# Fitting a minibinder to an archaeal HrcA-type domain

A lone tryptophan sits on a helix of the target, an archaeal winged helix-turn-helix transcription repressor HrcA DNA-binding domain-containing protein. It belongs to a mostly helical site that mixes aromatic, aliphatic and charged side chains.

Target sequence: METRLKKLDEIGLETSAFKVLCLLSFNNRPLKPLEIAEWISEKPSTVRARLSELKEYDLVLSTPEGYLSRLNQYDMLMKLYRELKKELCS

Starting design, an 87-residue minibinder: QNKFDKNNQKFKKKLQKQINKLLDKFKEEFGDDAEEIQEFIEALKKYISRNKKLSPFILMLIKFLIPVLEKVLEEMKEEKKKKKKKQ

Modelled complex:
Amino acid sequence: METRLKKLDEIGLETSAFKVLCLLSFNNRPLKPLEIAEWISEKPSTVRARLSELKEYDLVLSTPEGYLSRLNQYDMLMKLYRELKKELCS
Amino acid sequence: QNKFDKNNQKFKKKLQKQINKLLDKFKEEFGDDAEEIQEFIEALKKYISRNKKLSPFILMLIKFLIPVLEKVLEEMKEEKKKKKKKQ
């Protein structure tokens, strides 16, 4: 859990990796790479690369039905909170 | 043009199932710090206002988050009123 949260903090809000991770965390069902690419308007090759990276970080898991996030919605909202609070303090 | 906007109803329904869990976790994390929640809501609104080219998914996430946080803030105010009545 703590290692996953540290890896999450390395992912920028404006990146394709964060969009993929958010979509998976808030849909609460497995999604296939083509579905993900369609939902976030990215190339399937980009999505597959991001899924590979997220899987290496242990932030998603692969199943026969598609990919699932290992992070819950609270983890994603707290990431957003931490990033935006930095902007307020700067 | 945004595929996420077409699926907004599905996303909203899934988020509603999680709202109570999110509310409980937010209250646990922030305790009675209504000012912290208020600052977060204001930061989200400023972020949307300043970033006209936000990804559609991030914009939708923030637009759903703000009402949830406002509800948490409102419930914290109601709890303070109930404590006064019990005294």

All structures and outcomes here are computed predictions, plausible but unverified by experiment. Each trial edits the current lead, meaning the best binder so far, and is compared with it.

## The aromatic patch and the glutamates

Q: What do Lys14Leu and Ile58Lys do to the strength of the complex?

A: They are predicted to strengthen it, and the variant becomes the current lead. The starting design has no reliable placement on the target, so the old contacts are unknown. Leu14, on binder helix 1, now rests against target Phe26 and Asn27, while Lys58, on helix 3, forms salt bridges with target Glu14 and Glu87. A hydrocarbon beside a ring and a positive charge between acids both make sense, but their contributions cannot be separated.

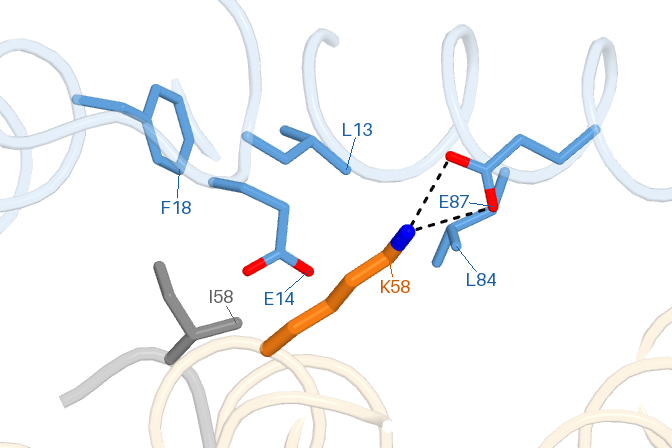
Ile58Lys near target Glu14 and Glu87, with the old side chain gray, the new one orange and target residues blue. Here and below, any dashes link polar atoms that lie close in one sampled model; the description keeps to bonds found in a majority of the models.

Q: Is the variant with Lys10Ala, Glu29Tyr and Ile62Val worth pursuing?

A: Not for binding, which is predicted to be about unchanged, so the current lead stays. Binder position 10 still meets target Trp39. Tyr29 keeps target Met78 and adds Tyr81, whereas Val62 only grazes target Leu80 and Leu84, the latter being isoleucine's packing partner. A gain and a loss may cancel.

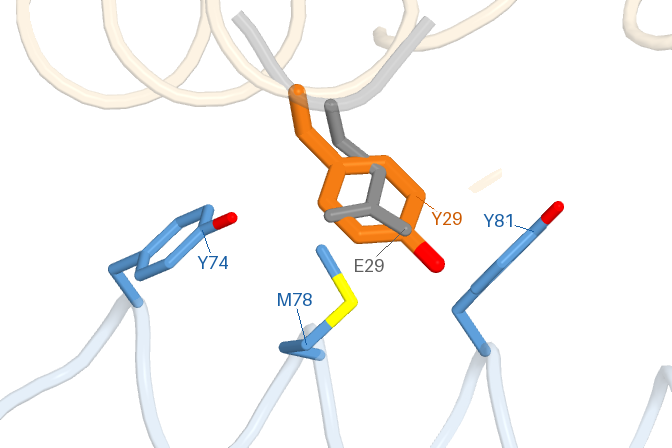
Glu29Tyr beside target Tyr74, Met78 and Tyr81.

Q: How do Lys10Trp and Ile62Val change affinity for the target?

A: They are expected to lower it, and neither is kept. Trp10 retains target Trp39 and also reaches Leu23, while position 62 stays against target Leu84. These contacts do not explain the decline.

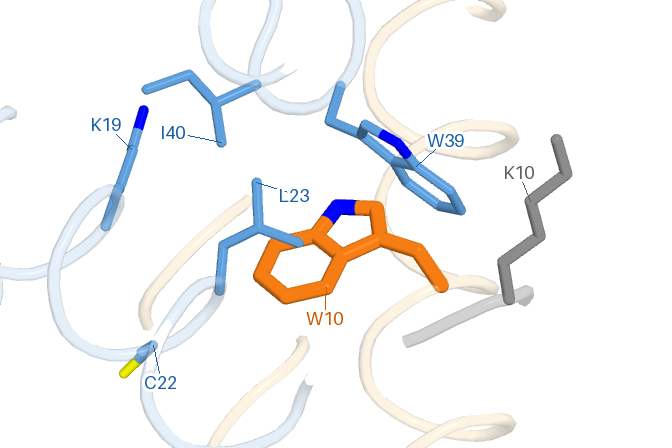
Lys10Trp near target Leu23 and Trp39.

Q: What happens to binding when the binder carries Leu15Met and Lys25Arg?

A: Predicted binding improves greatly, and both edits are carried forward. Met15 keeps leucine's contact with target Phe26 and adds Cys22, while position 25 remains on target Tyr74. Elsewhere, binder Leu14 gains target Trp39, binder Ile19 gains target Leu77, and binder Phe64 moves from target Leu77 to Leu80. Flexible methionine may let helix 1 settle more snugly, though neither edit is tested alone.

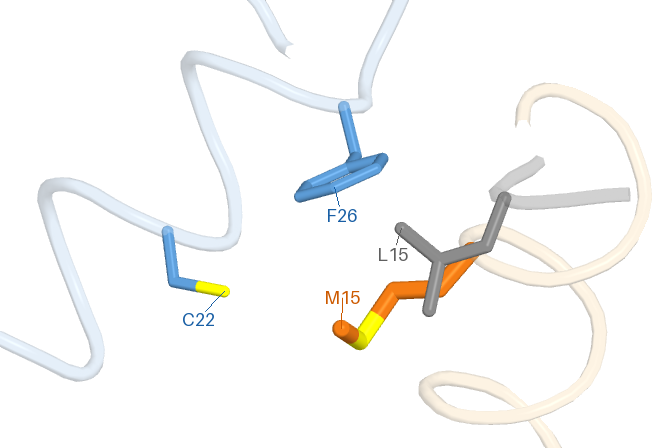
Leu15Met beside target Cys22 and Phe26.

## The target's C-terminal helix and a binder loop

Q: Could you tell me whether Phe40Met and Ile62Leu are likely to hurt the interaction?

A: Yes, they are predicted to hurt it badly, and both are dropped. Phe40, on binder helix 2, spans target Tyr81, Leu84, Lys85 and Leu88; methionine meets only Met78 and Tyr81. Leu62 adds target Leu80 to Leu84, but helix 1 loses contacts with target Cys22, Phe26 and Trp39. Removing the broad ring may unsettle the whole binder.

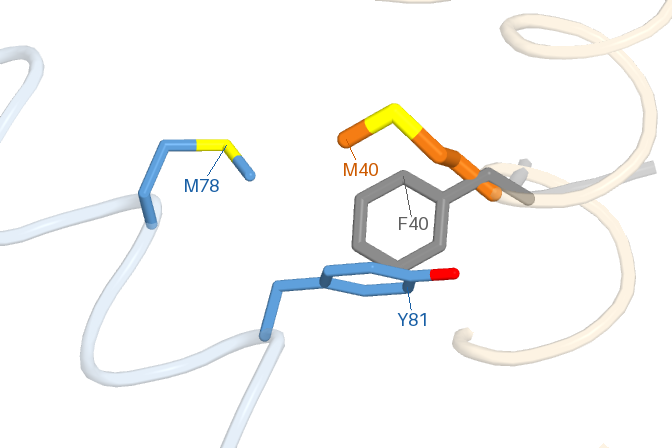
Phe40Met near target Met78 and Tyr81, with the old binder laid onto the new pose.

Q: What do Asn20Pro and Asp32Val do to the strength of the complex?

A: They weaken the modelled complex and are discarded. Neither position holds a stable target contact before or after, yet binder Leu14 loses target Asn27 and Trp39, and binder Ile19 loses target Leu77. Proline may distort helix 1, and valine may suit the loop at position 32 poorly.

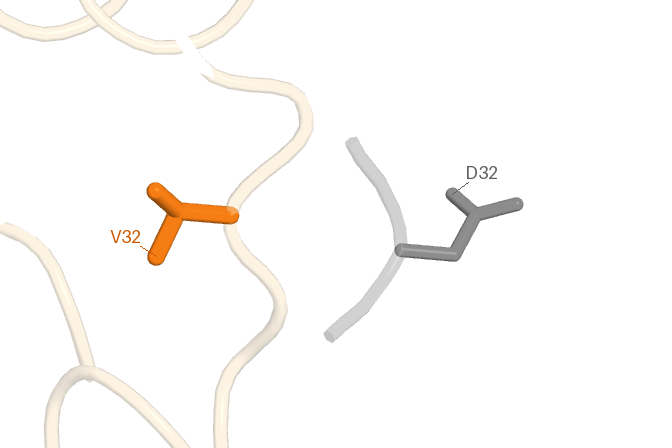
Asp32Val, with the old binder laid onto the new pose and no target residue close enough to draw.

Q: Is the variant with Ala43Arg, Tyr47Arg and Lys58Arg worth pursuing for binding?

A: No, it is predicted to bind worse, so the current lead stands. Position 43 still only brushes target Leu88. Arg47 replaces tyrosine's hydrogen bond to target Glu87 with a salt bridge, and Arg58 bridges target Glu14 as well as Glu87. Binder Leu61 gains target Leu13, but binder Met15 loses target Cys22. Extra salt bridges may repay little of the cost of drawing charges out of water.

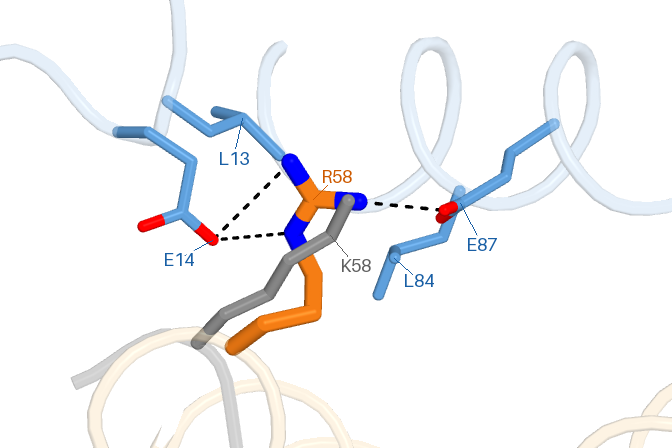
Lys58Arg near target Glu14 and Glu87.

Q: How do Phe4Lys, Leu22Ala and Glu29Gln change affinity for the target?

A: They raise the predicted affinity, and all three enter the current lead. Position 4 stays on target Ser41, a polar neighbour that may suit lysine. Ala22 keeps target Gln73 and Tyr74 but releases Leu77, which binder Val68 picks up. Gln29 retains target Met78 and the hydrogen bond to Tyr74, and now also lies against that tyrosine. Binder Ile19 and Phe64 gain target Phe26. The small alanine may allow this repacking, but the credit belongs to the set.

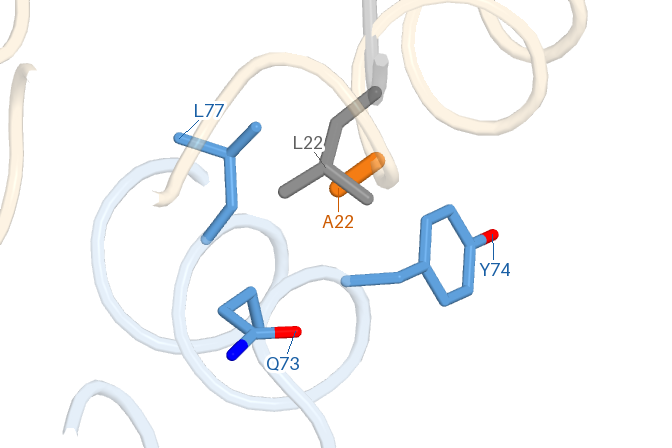
Leu22Ala beside target Gln73, Tyr74 and Leu77.

## Around target Trp39 and Phe26

Q: What happens to binding when the binder carries Lys10Arg and Asp32Val?

A: Binding is expected to deteriorate, and the pair is set aside. Arg10 lies on target Trp39 as lysine does, and position 32 goes from no lasting contact to skimming target Tyr81. The contacts explain little, though Asp32Val has now appeared in two setbacks.

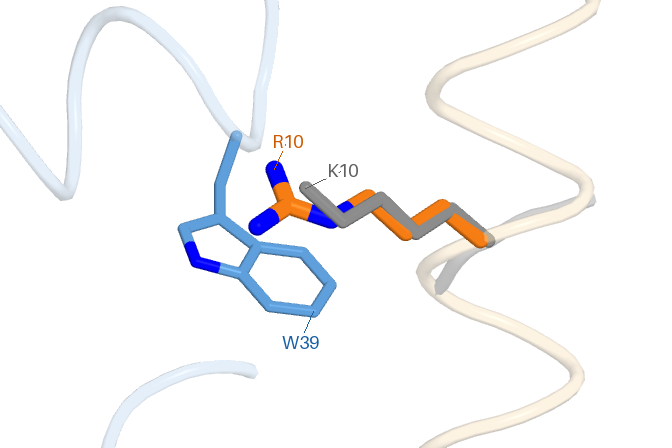
Lys10Arg beside target Trp39.

Q: Are Lys10Arg and Gln18Ser likely to hurt the interaction?

A: No, the predicted interaction stays about the same, and the current lead is retained. Position 10 remains on target Trp39. Ser18 keeps glutamine's contact with target Phe26 and adds a hydrogen bond to its backbone. Since arginine seems tolerated here, Asp32Val is the likelier cause of the previous decline.

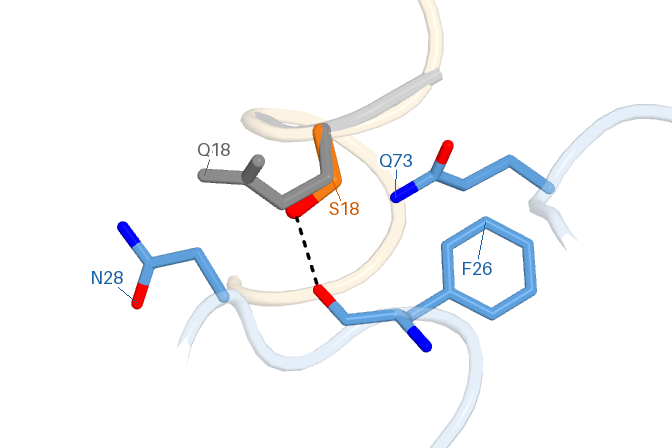
Gln18Ser near target Phe26, Asn28 and Gln73.

Q: What do Lys10His and Met15Tyr do to the strength of the complex?

A: They are predicted to weaken it sharply, and neither is kept. Tyr15 meets target Cys22 and Phe26 as methionine does, but His10 gives up most of lysine's contact with target Trp39. Binder Lys4, Asn7 and Phe11 lose packing against target Ser41, Trp39 and Cys22 respectively, although binder Gln18 gains a hydrogen bond to target Gln73. The rigid tyrosine may lever the start of helix 1 away.

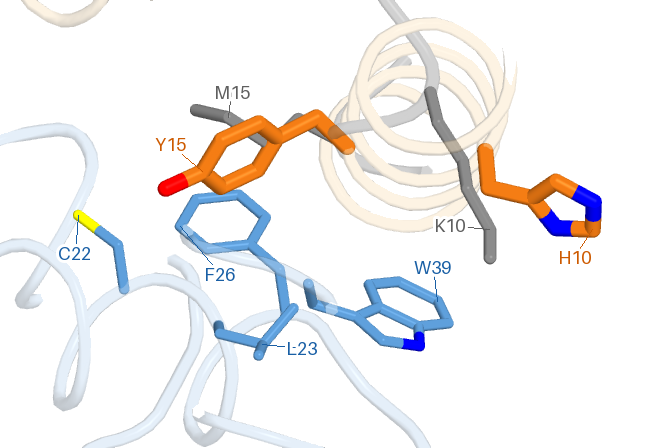
Met15Tyr and Lys10His with target Cys22, Phe26 and Trp39.

## The hydrophobic centre and its rim

Q: Is the variant with Lys4Ser and Leu65Met worth pursuing?

A: Not for binding, which is computed to stay level, so neither edit is adopted. Met65 extends beyond leucine's partner, target Leu80, to Leu77, Tyr81 and Leu84, and binder Leu61 gains target Leu13. Ser4 reaches target Ser41 less well than lysine. Touching more residues need not make a better design.

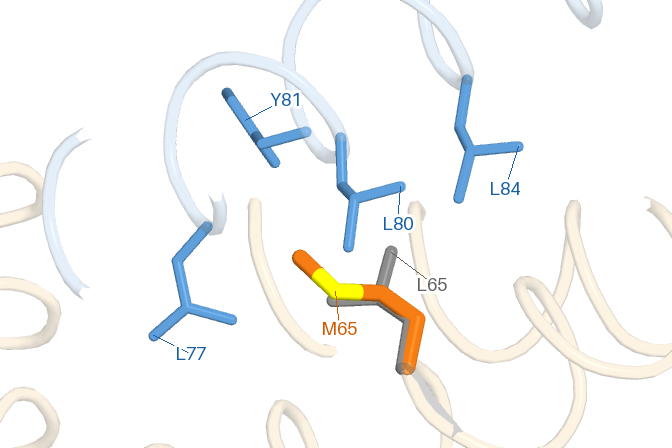
Leu65Met among target Leu77, Leu80, Tyr81 and Leu84.

Q: How do Gln18Ser and Lys21Arg change affinity for the target?

A: They leave predicted affinity roughly unchanged, and the current lead stays. Ser18 again adds a backbone hydrogen bond to its contact with target Phe26. Position 21, previously without a regular partner, just grazes target Asn28. The new hydrogen bond may merely replace one to water.

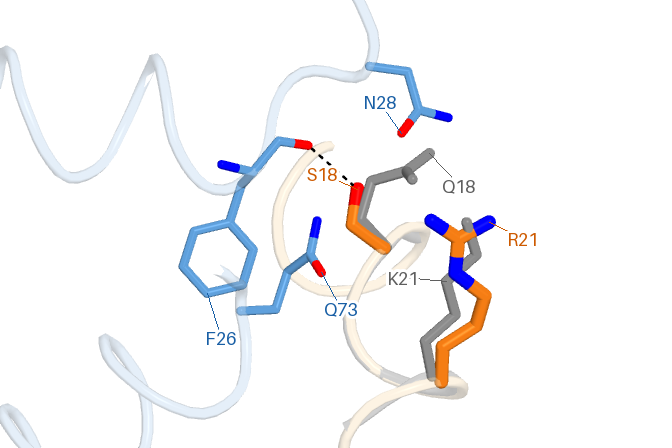
Gln18Ser and Lys21Arg near target Phe26, Asn28 and Gln73.

Q: What happens to binding when the binder carries Leu14Phe and Phe57Ser?

A: Modelled binding deteriorates severely, and both edits are rejected. Phe14 keeps target Phe26 and Asn27 but loses Trp39, while Ser57 keeps target Lys19 but loses Phe18. Binder Lys4 also leaves target Ser41, and binder Asn7 loses target Trp39 and its hydrogen bond to the Glu38 backbone. Each edited position forfeits an aromatic partner, so either could be responsible.

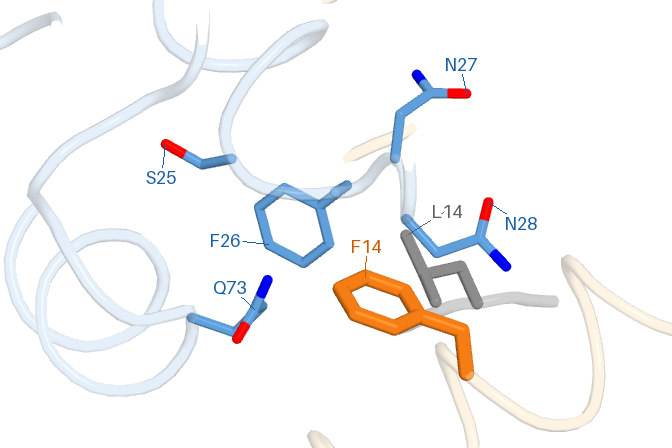
Leu14Phe near target Phe26 and Asn27, with the old binder laid onto the new pose.

Q: Could you tell me whether Arg25Gln and Phe26Trp are likely to hurt the interaction?

A: Yes, they are predicted to hurt it, and they are left out. Position 25 keeps target Tyr74, and binder position 26 keeps target Tyr74, Leu77, Met78 and Tyr81. However, binder Met15 loses target Cys22, and binder Phe64 replaces Val68 against target Leu77. The larger ring may nudge the helices out of their fit.

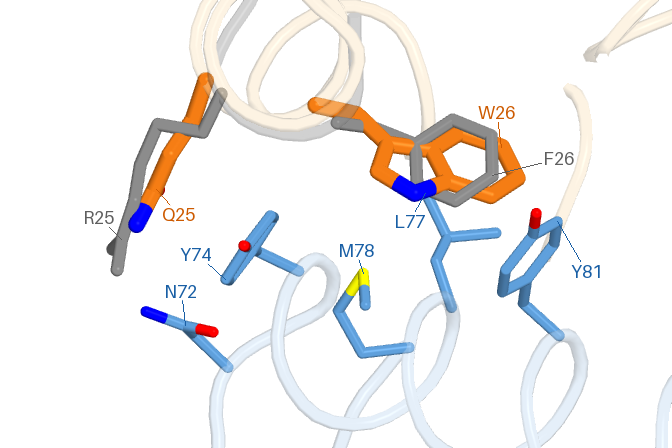
Phe26Trp and Arg25Gln with target Tyr74, Leu77, Met78 and Tyr81.

Q: What do Ile19Tyr and Phe57Asn do to the strength of the complex?

A: They greatly weaken the predicted complex and are not kept. Tyr19 only skims target Phe26 and Leu77, where isoleucine sits closely. Asn57 forms hydrogen bonds with target Lys19 and the Glu14 backbone but abandons Phe18. Despite some gains elsewhere, binder Asn7 loses target Trp39 and binder Met15 loses target Cys22. The new polar contacts apparently cannot replace the lost packing.

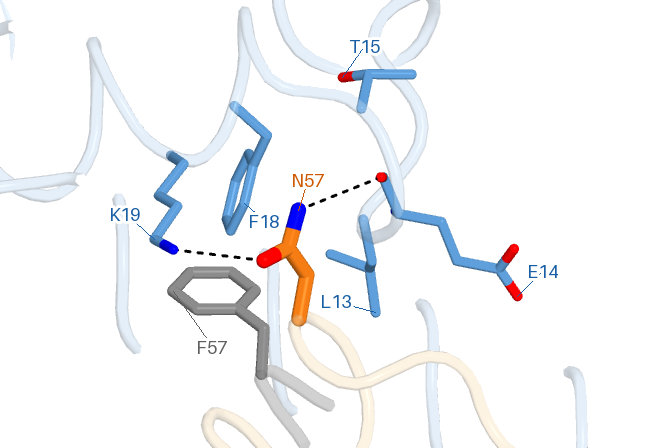
Phe57Asn near target Glu14, Phe18 and Lys19.

## The whole interface

The best design comes from the eighth trial and carries Phe4Lys, Lys14Leu, Leu15Met, Leu22Ala, Lys25Arg, Glu29Gln and Ile58Lys. It is predicted to bind far better than the start, with a confidently modelled interface.

Final sequence: QNKKDKNNQKFKKLMQKQINKALDRFKEQFGDDAEEIQEFIEALKKYISRNKKLSPFKLMLIKFLIPVLEKVLEEMKEEKKKKKKKQ

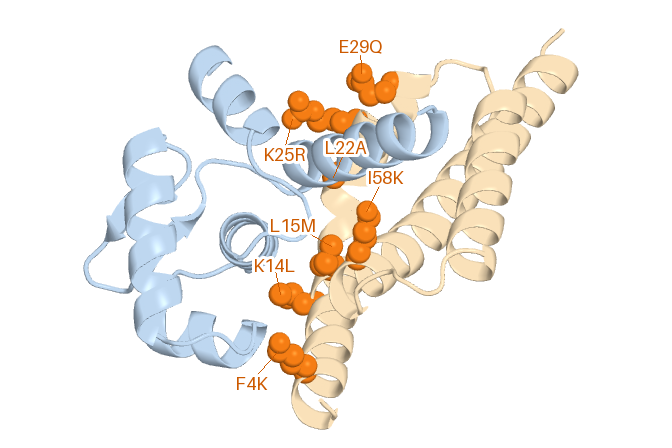
The final complex, with the target pale blue, the binder pale orange and side chains that differ from the start as orange spheres.

The predictions favor a closely fitted hydrophobic face. On binder helix 1, that means non-aromatic Leu14, Met15 and Ile19 around target Phe26, a small Ala22, and binder Arg25, Phe26 and Gln29 around target Tyr74. On helices 2 and 3, they favor the ring of Phe40 along the target's C-terminal helix, that of Phe57 against target Phe18, and a positive Lys58 between target Glu14 and Glu87. All these preferences are inferred from grouped edits.

The predictions disfavor aromatic rings at binder positions 14, 15 and 19, replacement of Phe40 or Phe57, proline within helix 1, and valine at loop position 32. Extra hydrogen bonds or salt bridges guarantee no gain. Above all, they favor keeping helix 1 seated against target Cys22 and Trp39, since every variant that breaks packing there is predicted to bind worse.